# Reshaping a minibinder against a GerAC-like spore germination protein

The surface this binder covers is assembled from helices, strands and loops. It offers leucine- and isoleucine-rich patches, an exposed stretch of strand backbone, and scattered arginines and glutamates. It belongs to the spore germination GerAC-like C-terminal domain-containing protein from Syntrophomonas.

Target sequence: MKKSFLLLFLLLLGFNPGCGVTELDKASIPLGLGVDVDGEQIVVSTELASPISPEQIESSSGPDFYVISGRGPTVVEAARKITLQIPRNPLWSHTNTMIIGEKLARQDMALFMDFLSRNRYVRKNIPVFVSSQSTPEEILSVKPPIEPHPSIAIKNILSLQEKQLGIYVPIDLKEMEFRFLSPGIEPLVPQVSILESDTGKRLRLEGAAVFRGRKMVGSFNEMESRGYRWMSPRRIQGGLFLVPSPLHSGKQISLELSRSQAQITPKLQEGAIIIQIKIKAEGNFYEQNEVGELFTRERFRGIEELANQEIKRQILLAINKAQELNSDVFGWGQMIKQNYPQQWEKMEGNWDELFPTVGKQIKVDFSLRRSYLADRSFKFQ

The 64-residue minibinder meets this surface with its first two helices and the loop between them.

Starting binder sequence: SEEAAAREEKAMRRLLELILSIGDSPESAKQVLLIFRRKFGKSDNPAYREIKAEMKEIVRKRSQ

Predicted complex (target, then binder):
């Protein structure tokens, strides 16, 4: 009896996780970084890669990562509290993903921006997210189902959905900093949340944080984010969108985007500036079930016009939300400065007040690729 | 081969992860289901029918 209790007690001591020099040696490799507030304190959280090598230990029983947090009056002081918990200074330059807490984003970005201005360690070409209904610490603690590291998982989900669906537009720390520091443009930052399910927790992209000045003031939903993407200053490729079927009431047709270019031009007319938005896009049917019945030139033009209206609708959703929130996420102010610098000098001081009143003209020219007419049977057999 | 079938099932499950990782829109869920059918619709892998049914249920719930 006493021998059995002693053996059991020793076995419990041997199961203490976090024991061993190998774990401490590898705990200095941060993969994800989170910054939030809790009352008057800045909270920095980091995802640290597990020190256990698969080659040295053929067991997969240990965790792939740990989350460690530190608290302080500044980002640097909070991060220093993390270094007191590990034997080596973290290699902050290995950080792959930045998560800003929604509380911090809504309260004031000033301390985060001060950190960025003094930063010599974290690379600015990493993607940035704002948390939604959760903290960065909670997000970084979720074990993803396929990718073992949460910071890598959300980065991969962001890239995959932009390529396949064309919803949320990535932003890095450098671009976010530029927009915070520049008159006439505001940041728009993808949001990440936690989805509870019967099989556990998952990471989910849900919305995009809208900023005005130093504060988050609202968010874009999926359709507003799609509208924002159509107005990208660079050529975009990929994504799918739905239009109503002209042949089957209540049915929808999926269109695949080959490429799109936005031309956005401020025009001075009778003392007022109006934003001309011209979208030129090309695409094809993604689902080919109806192509045989759609093969007349009149029906192709009908679908092109339905696509024009859907793209315009999404753009209007984005513009209306941005103007409701008084946030120029499109950079119309910067475009006015470039084209009408003297007018911009008069407008800059009042831009938040003027932006919601700025008029727009939207023209969309979506073209179906005619190769579907010629190659219908060959391509879809 | 068993290895090819396992790799294919993993690819199928990545699209299932995508549909679950995008908000609550029925439109985006329908799009992921279409991508899944186009990519794997000719597959003999028994996982195809199971995963397709899961995706259809997600689409149905979001359309309510």

All structures and binding outcomes here are predicted by computation, not measured in a laboratory. Each step makes one or more replacements in the current lead, the best design up to that point.

## Step 1: R14M

Problem: What happens when methionine replaces R14 in the binder's first helix?

Solution: Predicted affinity rises with R14M, which is carried forward. Both side chains only graze target I146, so direct contacts do not explain the gain. Elsewhere, binder Q31 gains a hydrogen bond to target R226, while binder S21 loses one to the backbone of target L203.

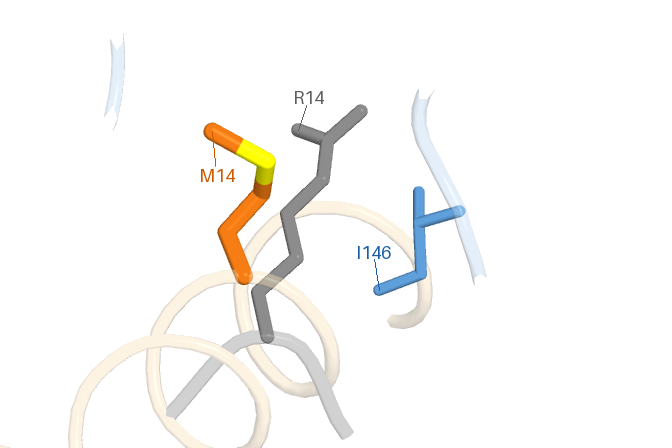
R14M is shown near target I146, with the old side chain gray, the new one orange and target residues blue. Throughout, dashed lines are the polar contacts of just the one model drawn; a bond that most other predictions lack is treated as absent in the text.

## Step 2: L20A

Problem: How does shortening L20, also in the first helix, to alanine affect the design?

Solution: L20A leaves computed binding about the same and is not kept. Alanine rests against target R202 as leucine does, suggesting that the extra bulk contributes little.

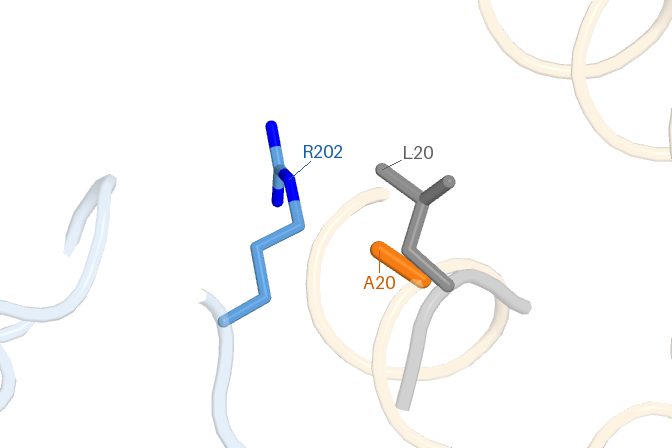
L20A is shown beside target R202.

## Step 3: L20A and D24S

Problem: What if L20A comes with D24S in the binder's connecting loop?

Solution: The predicted effect is positive, and both replacements join the current lead. Binder A20 now only brushes target R202. Binder position 24 trades a salt bridge with target R204 for side-chain and backbone hydrogen bonds to target E206.

Since L20A alone is neutral, D24S probably drives the gain. In the starting design the aspartate lies close to the negative E206, so serine plausibly turns a repulsion into a favorable polar contact.

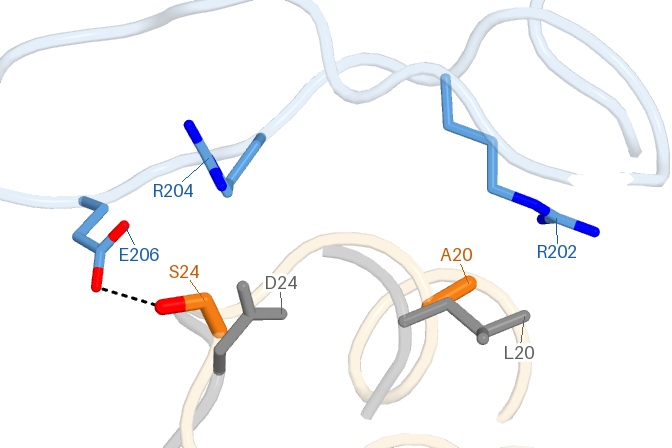
D24S and L20A are shown with target R202, R204 and E206.

## Step 4: Q31K and I35F

Problem: What follows from placing lysine at 31 and phenylalanine at 35 in the binder's second helix?

Solution: Predicted affinity falls sharply, and the pair is discarded. In the current lead, Q31 hydrogen-bonds to target R226 and touches L240, while binder I35 nestles against target Q164, L240 and Y286. The variant cannot be placed reliably, so its contacts are unknown. Lysine might repel R226, or the ring might crowd its neighbors.

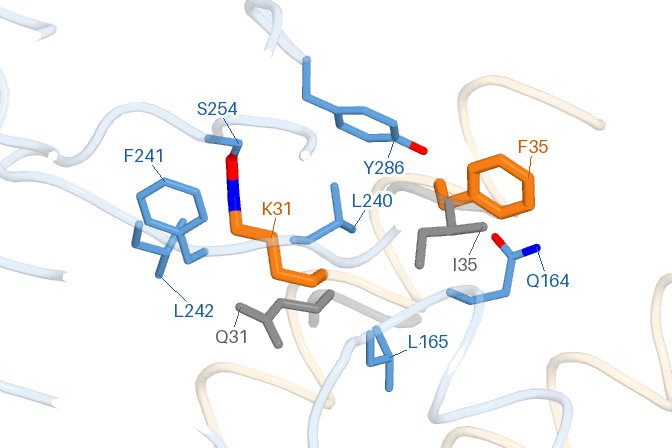
Q31K and I35F are shown with target residues including Q164, L240, L242 and Y286.

## Step 5: Q31I and I35H

Problem: How do isoleucine and histidine fare at those same positions?

Solution: Computed binding goes down steeply, so the current lead stands. Binder I31 gives up the bond to target R226 but lies against L165, L240 and L242. Binder H35 merely skims target Q164, without isoleucine's contacts to L240 and Y286, and binder R38 loses its hydrogen bond to the Y286 backbone. A polar ring in a hydrophobic site is a plausible cause, though neither replacement is tested alone.

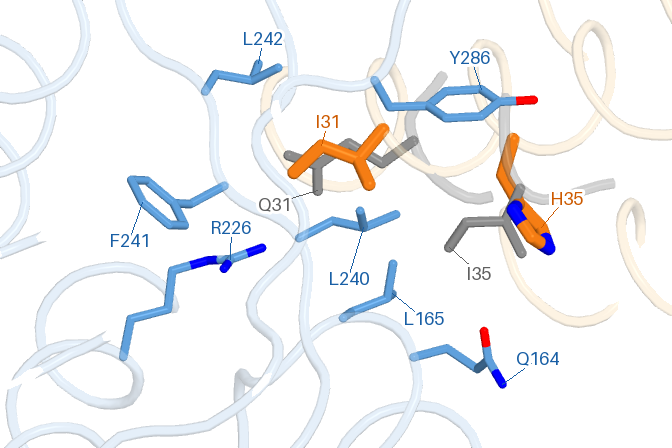
Q31I and I35H are shown with target residues including Q164, L165, R226, L240, L242 and Y286.

## Step 6: I22T

Problem: What does threonine do in place of the binder's loop residue I22?

Solution: The I22T variant is expected to be a weaker binder and is set aside. Isoleucine reaches target Q161, L165, I167, Y168 and L205, whereas the smaller, more polar threonine reaches only Q161. The lost hydrophobic packing apparently outweighs a new salt bridge between binder E17 and target R202.

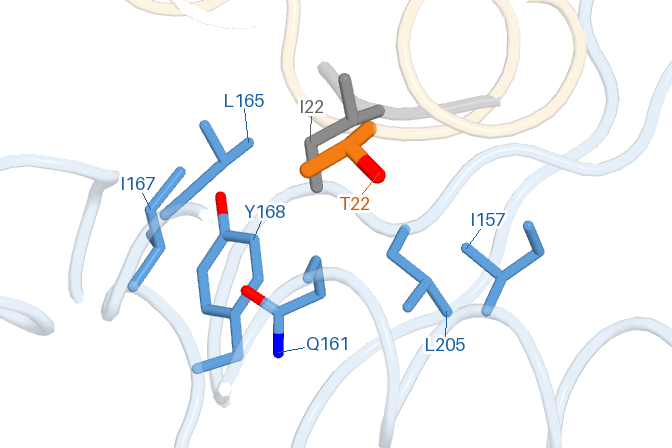
I22T is shown among target I157, Q161, L165, I167, Y168 and L205.

## Step 7: L18I

Problem: What is the effect of exchanging L18 in the first helix for its isomer, isoleucine?

Solution: The predicted effect of L18I is strongly negative, and leucine stays. Isoleucine keeps contact with target L160 but loses Q161, and binder I22 shifts from target L165 and Y168 toward I157. Branching closer to the backbone may disturb the fit of both helix and loop.

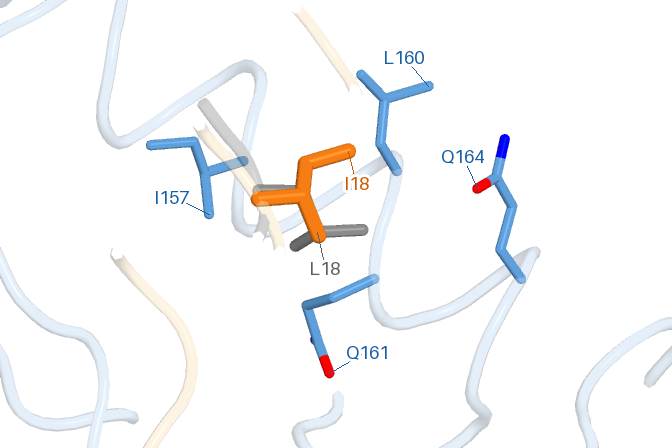
L18I is shown with target I157, L160, Q161 and Q164.

## Step 8: E17Q and I35A

Problem: How does the design respond to E17Q in the first helix together with I35A in the second?

Solution: Predicted affinity falls a long way, and neither is retained. In the current lead, E17 lies against target I146 and I157, and binder I35 against target Q164, L240 and Y286. No trustworthy bound arrangement emerges for the variant. Alanine could leave a gap at 35, but its share of the loss cannot be separated from that of E17Q.

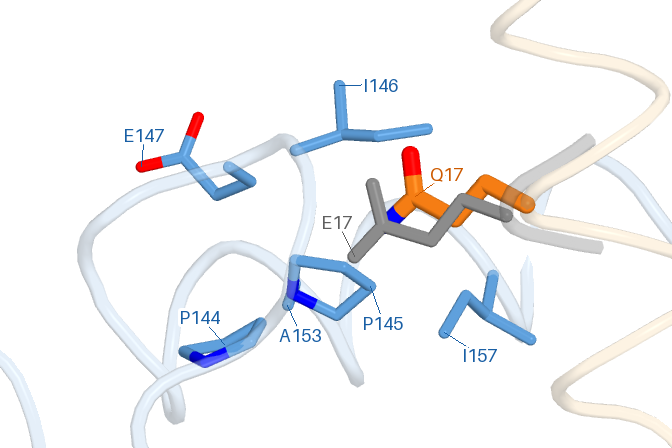
E17Q is shown with target residues including P145, I146 and I157.

## Step 9: A20F and K42R

Problem: What comes of combining A20F in the first helix with K42R in a later binder loop?

Solution: Computed binding goes down, and the pair is dropped. Binder F20 meets target L195 and R202, and its backbone hydrogen-bonds to R204. Binder R42 lacks even lysine's faint contact with target Q381. Meanwhile, binder E17 loses target I157, binder I22 loses target Y168, and binder S24 loses its backbone bond to target E206. The ring may gain contacts at its neighbors' expense, although K42R could also contribute.

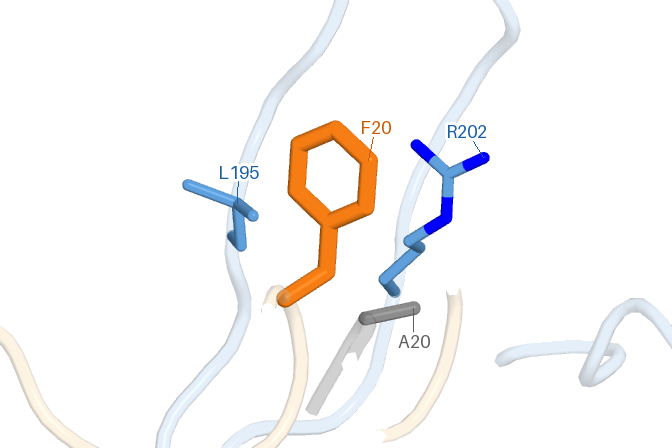
A20F is shown with target L195 and R202.

## Step 10: R13H and S21A

Problem: What happens when the first helix carries both R13H and S21A?

Solution: Predicted affinity is essentially unchanged, and the current lead remains. Histidine touches target I146 as arginine does. Alanine cannot make serine's side-chain hydrogen bond to the target L203 backbone, but it preserves the contact with I157 and the backbone pairing with L205. The hydroxyl seems dispensable, unless new contacts from binder E17 to target I146 and E147 compensate.

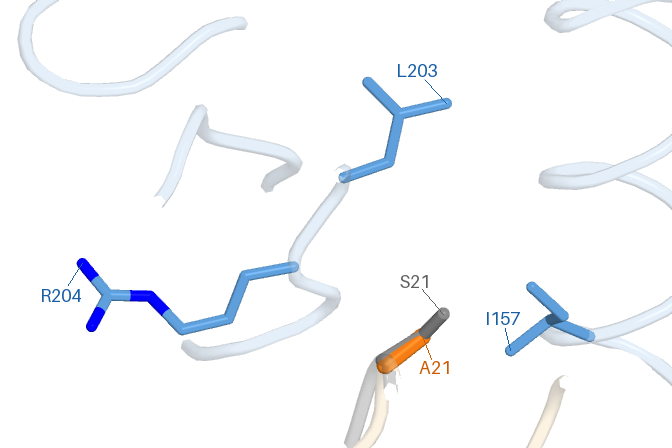
S21A is shown with target I157, L203 and R204.

## Step 11: G23Q and K42L

Problem: How do the binder loop replacements G23Q and K42L fare together?

Solution: This variant is expected to be a much weaker binder and is rejected. Binder Q23 keeps the backbone bond to target L205 and adds contacts with R204 and E206, but binder S24 loses its hydrogen bonds to E206. Binder L42 makes no lasting target contact. The loop may need glycine's small size or unusual backbone angles, though G23Q is not isolated here.

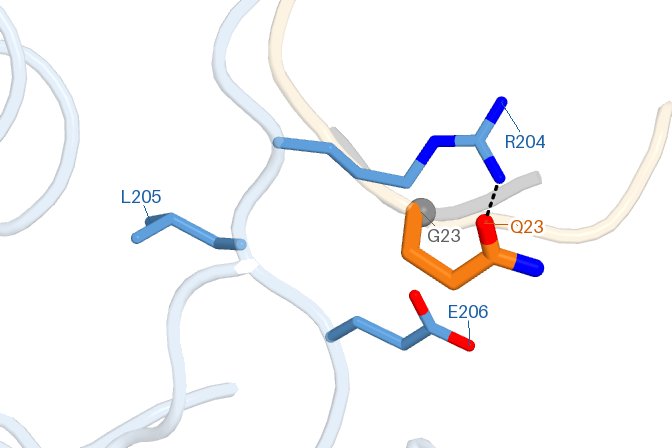
G23Q is shown with target R204, L205 and E206.

## Step 12: I22T and Q31L

Problem: What results when I22T in the loop is paired with Q31L in the second helix?

Solution: Computed binding goes up, and both replacements are carried forward. Binder T22 touches target Q161 and L165, giving up I167, Y168 and L205, and the salt bridge from binder E17 to target R202 reappears. Binder L31 loses glutamine's bond to target R226 but sits against both L240 and L242.

Because I22T alone is unfavorable in the same background, the gain points to Q31L, probably through leucine packing against leucines. Isoleucine also reaches this patch in step 5, so that loss may reflect I35H or isoleucine's different shape.

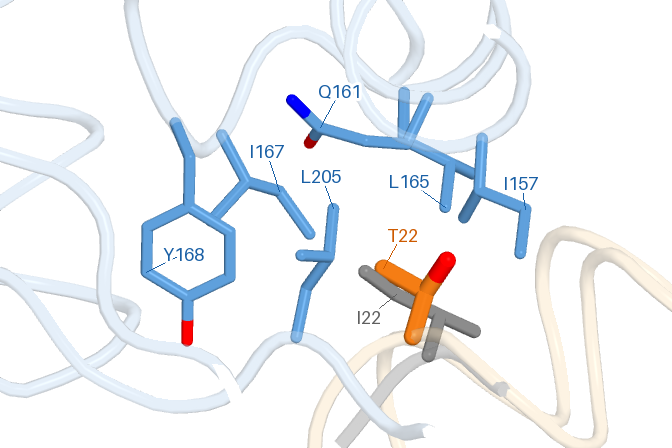
I22T is shown with target residues including Q161, L165, Y168 and L205.

## Step 13: S24G and V32A

Problem: What is the effect of S24G in the loop combined with V32A in the second helix?

Solution: The predicted effect is negative, so neither is adopted. Binder G24 makes a backbone hydrogen bond to target E222 in place of serine's bond to E206. Binder A32 scarcely reaches target L165, which valine covers. Either loss could be responsible.

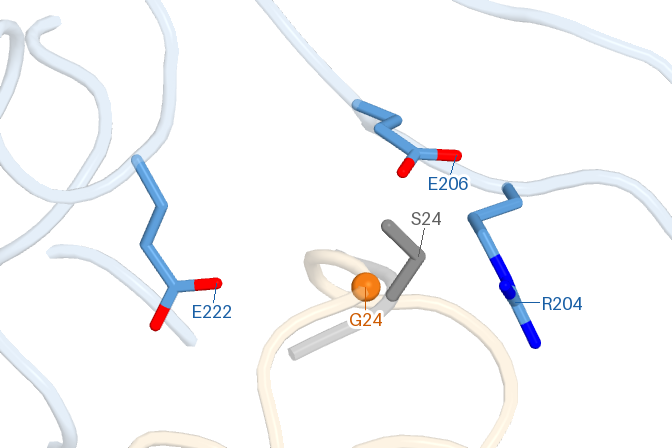
S24G is shown with target R204, E206 and E222.

## The final design

The best design comes from step 12 and carries R14M, L20A, I22T, D24S and Q31L. Its predicted affinity is far above that of the start, and its interface is modelled with confidence.

Final binder sequence: SEEAAAREEKAMRMLLELIASTGSSPESAKLVLLIFRRKFGKSDNPAYREIKAEMKEIVRKRSQ

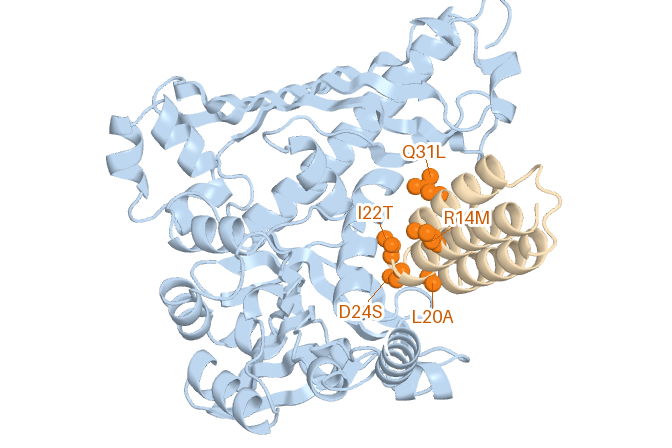
The final complex is shown with the target pale blue, the binder pale orange and side chains that differ from the start as orange spheres.

## What this target wants from a binder

The predictions favor a binder that pairs its backbone with target L205 through positions 21 and 23, with glycine at 23 and a small, neutral hydrogen-bond donor at 24 facing target E206. They also favor aliphatic side chains: leucine at 18 against target L160 and Q161, leucine at 31 against L240 and L242, and probably valine at 32 against L165 and isoleucine at 35 against L240 and Y286.

Alanine suffices at binder position 20. At 22, isoleucine is preferred in the only direct comparison, although threonine is tolerated alongside L31.

The predictions argue against isoleucine at 18 and aspartate at 24. Less certainly, since the evidence comes from paired replacements, they discourage an aromatic ring at 20, a long side chain at 23, and either a ring or a much smaller residue at 35.